The target is the curli assembly protein CsgC from Alcaligenaceae: MNVDADIQVWLETVAGTQPSVIVPYVQSAGGGPLHYEIQAVREGPQGRAVIRQGSNVTLAAGKPTALSNMAISRNSGETCDIVIFITGKEGSLPESGRSYQFPCPD

The starting binder is a nanobody of 123 residues: QVQLQESGGGLVQAGGSLRLSCTASGRTSNVFAMGWFRQAPGKDREFVAAIRLASGRTDNAGSVKGRFTISRDNAKNTVYLQMNSLKPEDTAVYYCAAEVLDPGDTTGGKYYWGQGTQVTVSS

Computed backbone of the complex, before any changes:
Amino acid sequence: MNVDADIQVWLETVAGTQPSVIVPYVQSAGGGPLHYEIQAVREGPQGRAVIRQGSNVTLAAGKPTALSNMAISRNSGETCDIVIFITGKEGSLPESGRSYQFPCPD
Amino acid sequence: QVQLQESGGGLVQAGGSLRLSCTASGRTSNVFAMGWFRQAPGKDREFVAAIRLASGRTDNAGSVKGRFTISRDNAKNTVYLQMNSLKPEDTAVYYCAAEVLDPGDTTGGKYYWGQGTQVTVSS
């Protein structure tokens, strides 16, 4: 059984952008291949809208790796959340992967 | 595979208060939102309140707005429903629900439900 507690995920916001641009980062001490999917989940009076981006990436051991960036727009009154799924690092993650969740920047 | 355990239900006089708790266990890292639904005898289950775990945004049904407040403690994987100014019409079985999002699933989340806790408001 493999448990991978060494994966770190965070967001950075690119200064001065409108709409706000986020850059997700992933770091793992051991590195290696993984699959990711980023979802921006907006919900408002007209319902839920989801923007999804995903790809494979190979992490360099111990170095932050930038994932696909994403421009975030939302209407007044919408809730907005970022969900990042990390899957596919062989022998390290649960079958469904793990999600990392963040509020959208203002 | 998320399991939900409610607590805090019971009998209370009209005008009184109760606090419900719901603790999630299992694969809780994928839980996107948690909330409460209720079902009175002979009626359809209805939404009460929900909270997004990352953003903290809450939504309340109009019938409980101003009286019920949902909150969270992410470190304990627990959400709370503070119910104030209770009325006899609030009598119902209250169910905790958790929404889990999965990668690649565009049709919405998968929902997990607790067993329910009875709330009875007497006049």

Residues are numbered sequentially along each chain, without an antibody numbering scheme. Every structure and outcome here is computed, and none has been checked by experiment.

The site lies mostly on strands of CsgC, where hydrophobic Val41, Val83 and Phe85 sit among charged residues such as Glu37, Glu43, Arg48 and Asp81. The binder's CDR1 loop runs along target Ser99 and Gln101, CDR2 meets Glu43, Thr79 and Asp81, and CDR3 reaches Glu37, Arg48 and Phe85. Each trial makes swaps in the parent sequence, meaning the best design so far, and is compared with it.

Trial 1 combines p.Arg52Val and p.Gly109Ile, and modeling suggests that the binder loses much of its affinity. In the parent, CDR2 Arg52 forms a salt bridge with target Glu43, while CDR3 Gly109 only grazes target Arg48. The variant cannot be placed reliably on the target. Valine is too short and uncharged to keep the bridge, but the new bulk at 109 could also be responsible.

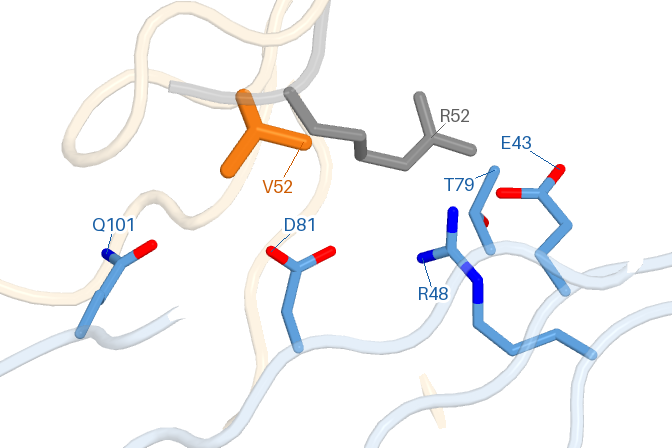
The p.Arg52Val swap near target Glu43, Arg48 and Asp81, with the old side chain gray, the new one orange and target residues blue. Dashes in these pictures mark polar contacts in a single prediction; a bond that most other predictions lack is treated as absent in the text.

Trial 2, p.Leu101Asp, is predicted to be strongly affinity-lowering. Leu101 in CDR3 lightly touches target Gln39, Val41, Arg48, Val83 and Phe85, and with aspartate the binding arrangement becomes uncertain. Much of that patch is hydrophobic, so the likely cost is putting a charge where water would be excluded. Even a residue with light contacts can be hard to replace.

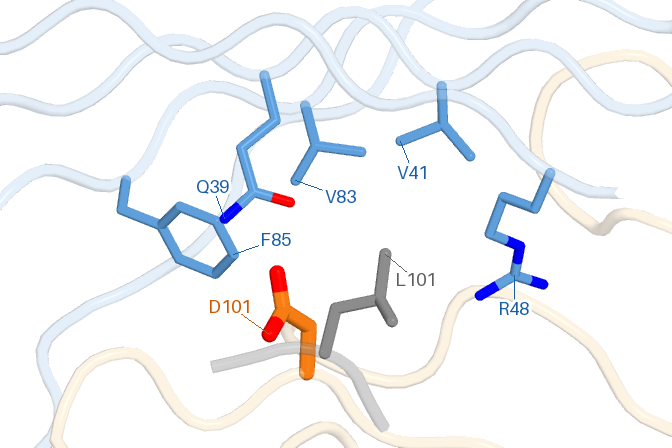
The p.Leu101Asp variant laid onto the parent's pose, near target Val41, Val83 and Phe85.

Given p.Arg52His in trial 3, the variant is expected to fall far short of the parent sequence in binding. No dependable complex emerges, and this time position 52 is tested alone. Histidine is shorter than arginine and mostly neutral at physiological pH, which probably makes it a poor partner for target Glu43.

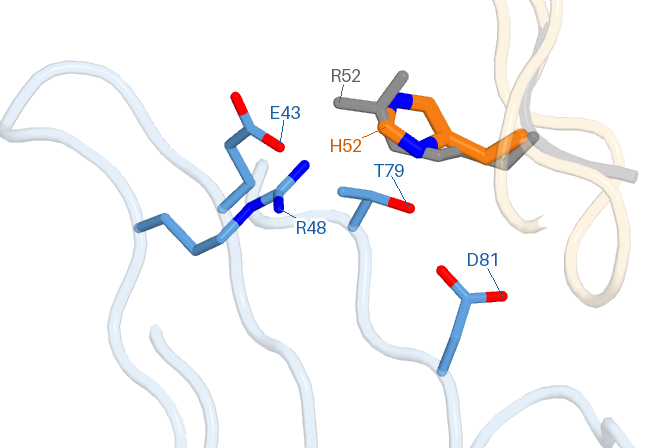
The p.Arg52His variant laid onto the parent's pose, near target Glu43, Thr79 and Asp81.

Trial 4 makes p.Arg52Asn, and predicted binding is greatly diminished. Again the binder finds no well-defined position. Asparagine can make hydrogen bonds but cannot form a salt bridge with target Glu43. Together, the swaps at 52 suggest that polarity is insufficient and that reach, positive charge or both are needed.

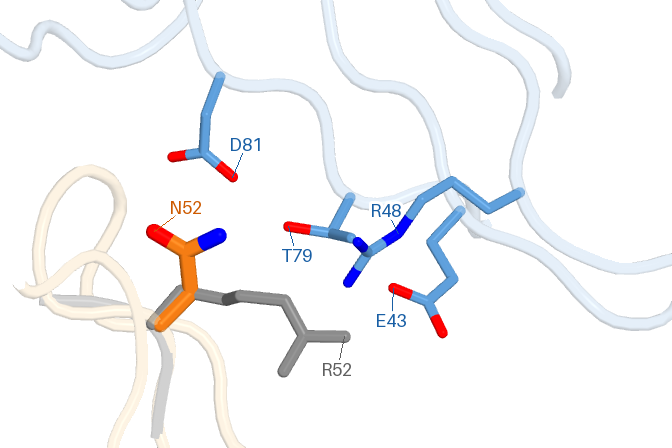
The p.Arg52Asn variant laid onto the parent's pose, near target Glu43, Thr79 and Asp81.

Once p.Arg52Asn and p.Arg57Tyr are both in the sequence, in trial 5, affinity is predicted to be much lower. The parent's Arg57, also in CDR2, hydrogen-bonds to the backbone of target Gly77 and rests against Thr79. The variant's contacts cannot be assigned with confidence. Since Asn52 is already damaging alone, we learn only that Tyr57 does not rescue it.

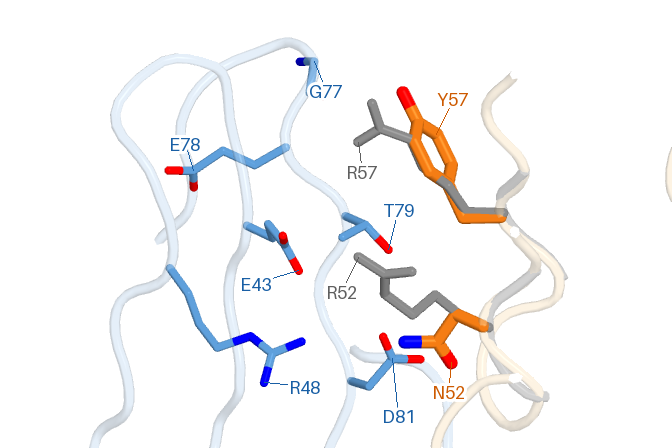
The p.Arg57Tyr and p.Arg52Asn variant laid onto the parent's pose, near target Glu43, Gly77, Thr79 and Asp81.

With p.Asn30Thr and p.Ser55Val in trial 6, modeling points to a loss of affinity. Asn30 in CDR1 hydrogen-bonds to target Ser99, including its backbone, and Ser55 in CDR2 bonds to target Asp81 through both backbone and side chain. The variant has no trustworthy pose. Valine lacks the hydroxyl that suits a carboxylate, a plausible cause, although the two swaps cannot be separated.

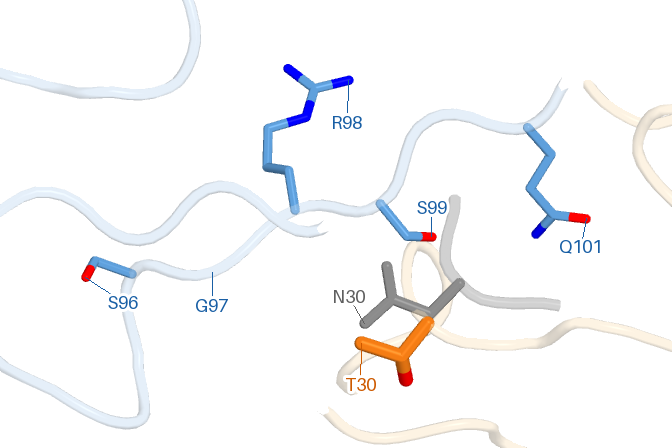
The p.Asn30Thr swap beside target Arg98, Ser99 and Gln101.

Trial 7 pairs p.Asn30Ser with p.Val31Ile and is classed as affinity-preserving in the prediction. Ser30 gives up the hydrogen bonds to target Ser99 and only brushes Ser99 and Gln101. Ile31 keeps the backbone bond to Gln101, which needs no particular side chain. Elsewhere, binder Arg52 gains a salt bridge with target Asp81, and binder Arg57 loses its bond to Gly77. The Asn30 bonds seem dispensable, or at least replaceable. The parent is still the starting design.

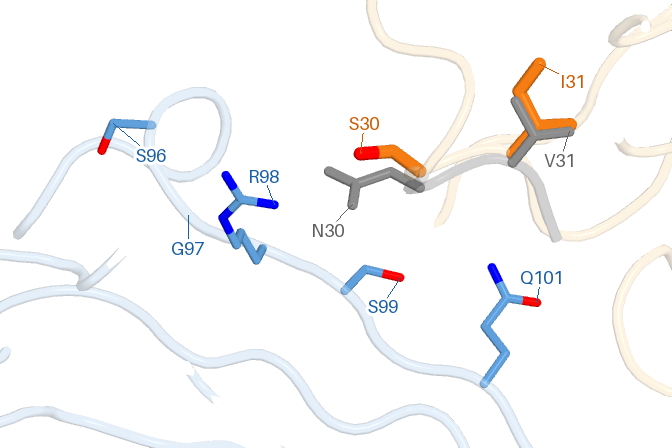
The p.Asn30Ser and p.Val31Ile swaps beside target Arg98, Ser99 and Gln101.

Given p.Ser55Thr and p.Leu101Phe, the variant in trial 8 is expected to bind far less well than the parent. Its placement is unresolved. Threonine keeps a hydroxyl but adds a methyl group beside target Asp81, and phenylalanine brings a rigid ring to the patch around target Val41, Val83 and Phe85. Either might crowd the interface, so conservative chemistry does not guarantee a fit.

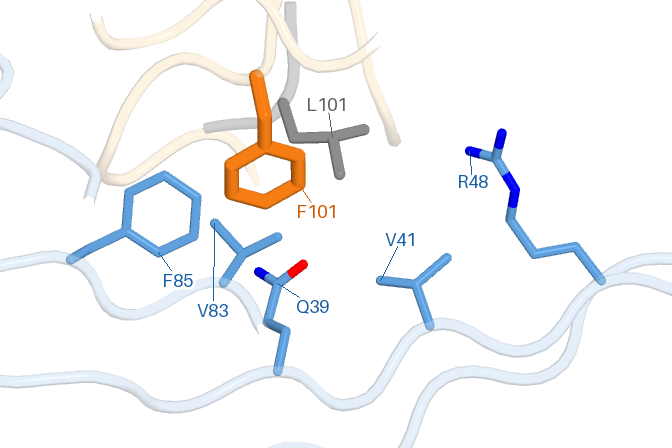
The p.Leu101Phe swap, with the variant laid onto the parent's pose, near target Val41, Val83 and Phe85.

Trial 9 makes p.Ser55Asn alone, and predicted binding is diminished. The parent's hydrogen bonds from Ser55 to target Asp81 give way to an uncertain complex. Because asparagine can also donate hydrogen bonds, the result suggests that serine's small size and geometry matter along with its polarity.

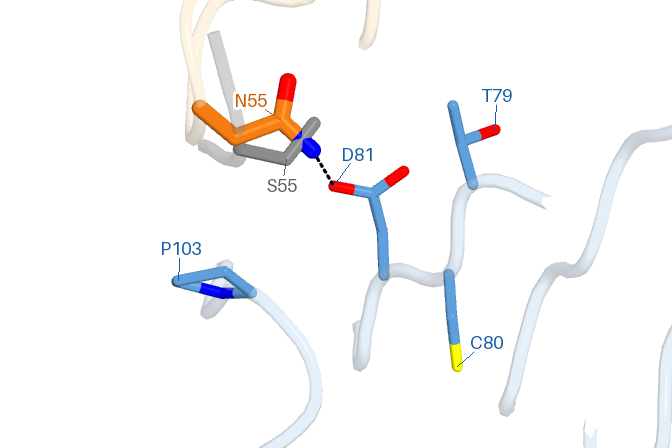
The p.Ser55Asn swap near target Thr79, Asp81 and Pro103.

Once p.Ala33Ser and p.Arg57Asn are in place, in trial 10, affinity is predicted to be higher. Position 33 in CDR1 has no stable contact with the target before or after. Asn57 stays against target Thr79 and exchanges the bond to Gly77 for one to Asp81. Binder Arg52 now leans on Asp81 and binder Ser55 on target Pro103, while the backbone bonds from binder Ser29 to Gln101 and from Ser55 to Asp81 disappear. The shorter side chain at 57 may let CDR2 settle better, but Ser33 could contribute by shaping the loops. Both swaps enter the parent sequence.

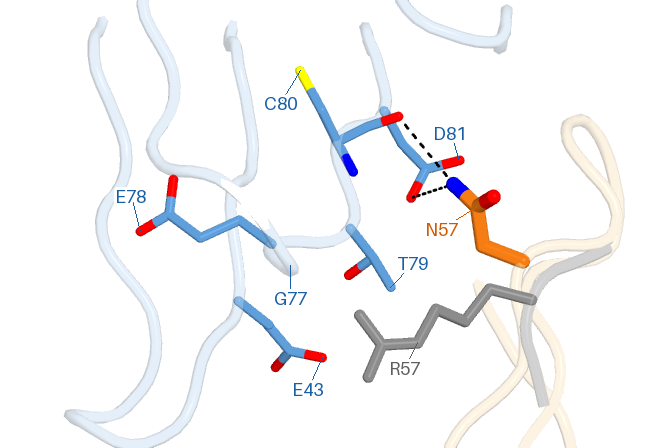
The p.Arg57Asn swap near target Gly77, Thr79 and Asp81.

Upon p.Asp102Ser in trial 11, modeling suggests that the binder gains affinity. This CDR3 position makes the same backbone hydrogen bond to target Gln39 before and after, so the contacts do not explain the gain. Removing a negative charge may help on a face that carries several acidic residues, but that is conjecture. Ser102 is carried forward.

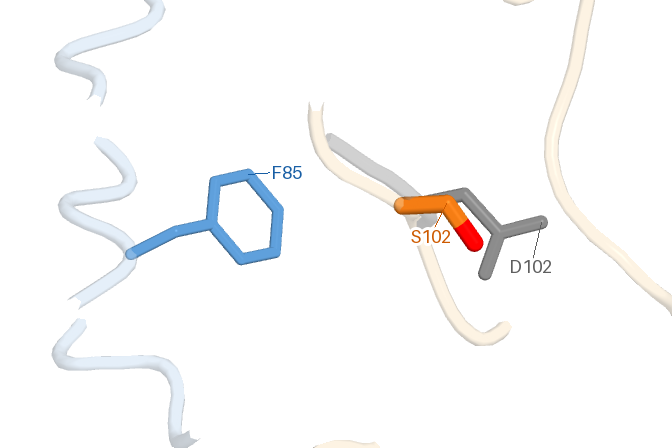
The p.Asp102Ser swap, with target Phe85 drawn.

Trial 12, p.Ala54Val, is predicted to be affinity-preserving. Both alanine and valine at this CDR2 position lie against target Gln101, so the extra methyl groups appear to fit without adding anything useful. Binder Arg52 also comes close to the like charge of target Arg48. The parent keeps Ala54.

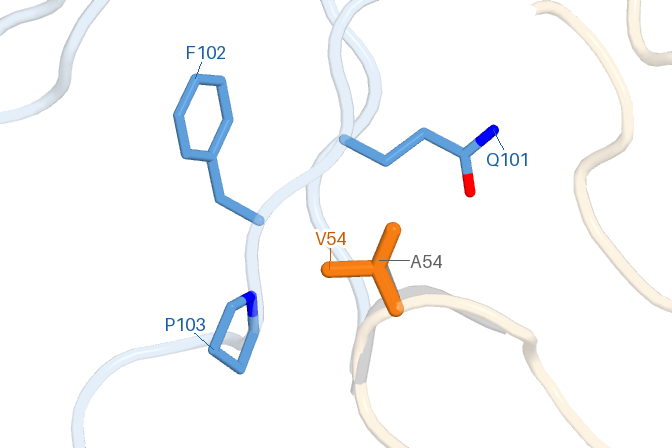
The p.Ala54Val swap near target Gln101, Phe102 and Pro103.

Given p.Phe32Met in trial 13, the variant is expected to trail the parent by a wide margin in binding. Phe32 in CDR1 sits against target Val41, Asp81 and Val83, and with methionine no convincing complex forms. Methionine is hydrophobic too, but narrow and flexible, which suggests that this surface calls for the broad, flat shape of the ring.

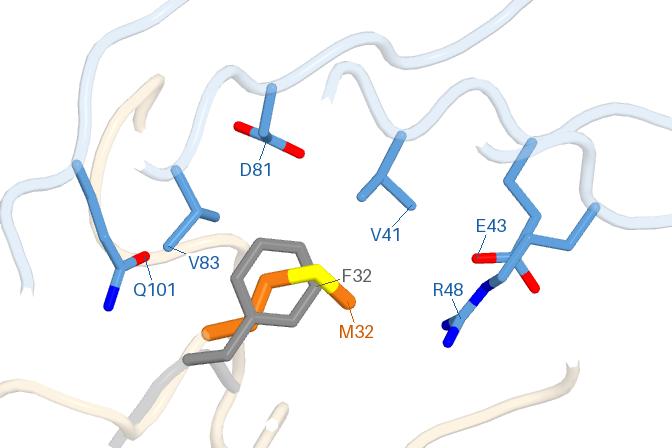
The p.Phe32Met swap near target Val41, Asp81 and Val83.

Trial 14 joins p.Asn57Leu with p.Thr106Tyr, and computed binding is diminished. Leu57 keeps the contact with target Thr79 but cannot hydrogen-bond to Asp81. In CDR3, Thr106 just reaches the target's Arg52, whereas Tyr106 lies against both that residue and target Val50. The binder's own Arg52 loses its packing against Asp81 and nears target Arg48, while binder Ala54 picks up target Phe102. The added packing apparently fails to make up for the disturbance around Asp81, though neither swap is isolated.

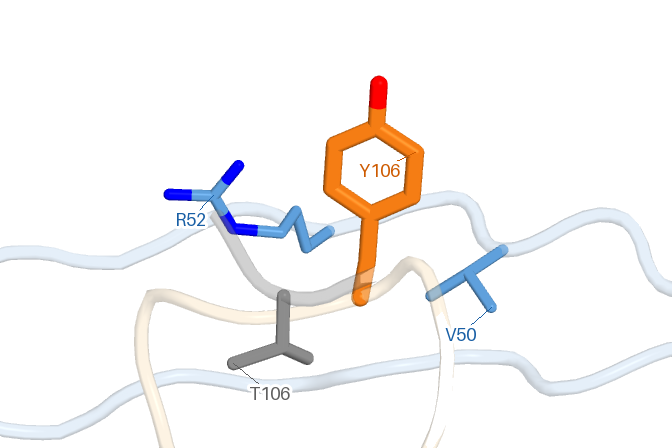
The p.Thr106Tyr swap beside target Val50 and Arg52.

Once p.Asn30Asp is in the sequence, in trial 15, predicted affinity is about unchanged. Aspartate has nearly the shape of asparagine and keeps the hydrogen bonds to target Ser99. Binder Ser29 regains its backbone bond to target Gln101, and binder Ala54 touches target Phe102, without a clear benefit. Position 30 again looks tolerant, and the parent retains Asn30.

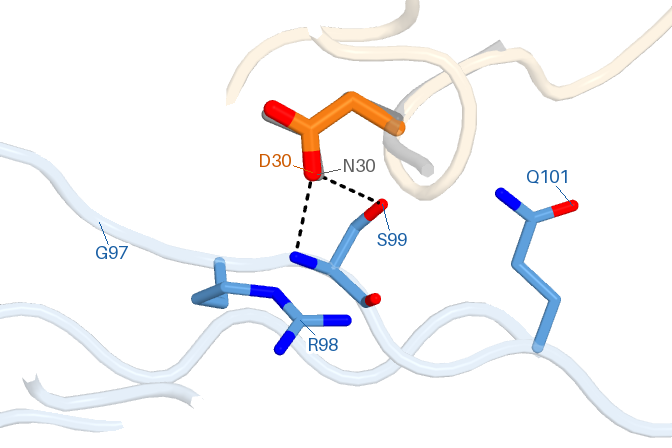
The p.Asn30Asp swap beside target Arg98, Ser99 and Gln101.

With p.Phe32Leu and p.Ser55Asp in trial 16, modeling indicates a large loss of affinity. The variant has no credible pose. Leucine removes the ring that covers target Val41 and Val83, and aspartate puts a negative charge where serine bonded to target Asp81, inviting repulsion. Both positions have proved sensitive to single swaps, so either or both may be responsible.

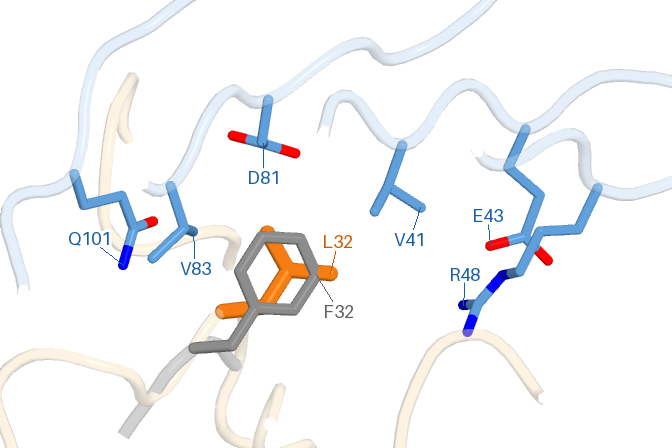
The p.Phe32Leu swap near target Val41, Asp81 and Val83.

Trial 17 combines p.Ser29Asp and p.Arg52Lys and is predicted to be affinity-enhancing. In CDR1, Ser29 only skims target Arg98, Ser99 and Gln101, whereas Asp29 makes backbone bonds to Ser99 and Gln101 and offers its side chain to the Ser99 backbone. Binder Asn30 meanwhile loses its bonds to Ser99.

In this parent, Arg52 hydrogen-bonds to target Thr79 and forms a salt bridge with Asp81. Lys52 pairs with Glu43 instead, despite lying near the positive Arg48. Binder Ser55 recovers its backbone bond to Asp81, and Ala54 meets target Phe102. Unlike valine, histidine and asparagine, lysine keeps both length and charge, which probably explains why it is accepted. The gain belongs to the pair, and both swaps join the parent sequence.

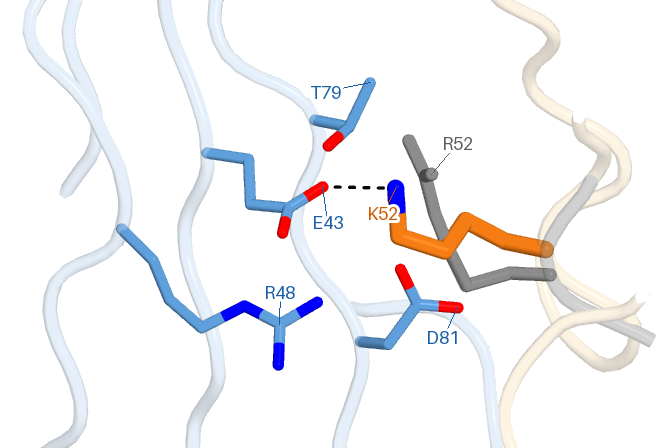
The p.Arg52Lys swap near target Glu43, Arg48, Thr79 and Asp81.

Given p.Ser55Phe and p.Gly108Gln in trial 18, the variant is expected to fall short of the parent in binding. Phe55 keeps the contact with target Pro103 but loses the hydrogen bonds to Asp81. Position 108 in CDR3 hardly touches target Arg48 as either residue. Binder Asp29 and Asn30 add bonds to target Ser99, and Lys52 bonds to Thr79 and moves clear of Arg48, yet these changes do not compensate. Losing the Asp81 bonds is the likelier cause, although Gln108 is not tested alone.

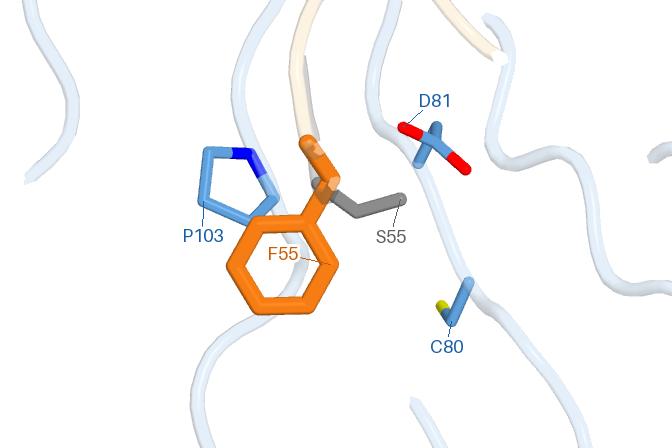
The p.Ser55Phe swap near target Cys80, Asp81 and Pro103.

The best design is therefore the one from trial 17, carrying p.Ser29Asp, p.Ala33Ser, p.Arg52Lys, p.Arg57Asn and p.Asp102Ser. Its interface is modeled with confidence, and it is predicted to bind far better than the starting nanobody.

Its sequence is: QVQLQESGGGLVQAGGSLRLSCTASGRTDNVFSMGWFRQAPGKDREFVAAIKLASGNTDNAGSVKGRFTISRDNAKNTVYLQMNSLKPEDTAVYYCAAEVLSPGDTTGGKYYWGQGTQVTVSS

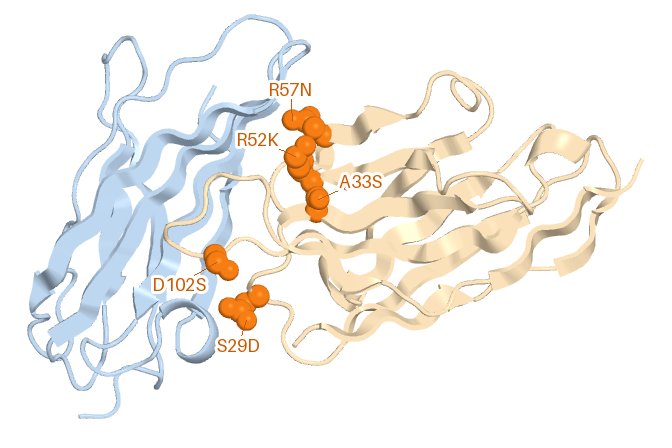
The whole final complex, with the target pale blue, the binder pale orange and the side chains that differ from the start as orange spheres.

The predictions favor a binder that covers the target's hydrophobic patch around Val41 and Val83 with Phe32 and keeps Leu101 beside it. They favor a long, positive side chain at binder position 52, within reach of target Glu43 or Asp81, and a small serine at 55 to hydrogen-bond with Asp81. Asn57 against target Thr79 and Asp29 beside target Ser99 suit the site, although each arrived with a second swap. Serine is preferred to aspartate at binder position 102.

Backbone hydrogen bonds hold the edges, from binder positions 29 and 31 to the target's Ser99 and Gln101 stretch and from 102 and 104 to target Gln39 and Glu37. In the final model, binder Glu99 also pairs with target Arg48, binder Pro103 rests on Glu37, Phe85 and Pro94, and binder Arg27 bonds to the backbone of Glu95 and Gly97, though none of these binder residues was varied.

Binder positions 30, 31 and 54 appear to allow modest swaps with little effect. The predictions argue against short or neutral residues at 52, anything larger than serine at 55, loss of the ring at 32, and a negative charge at 101.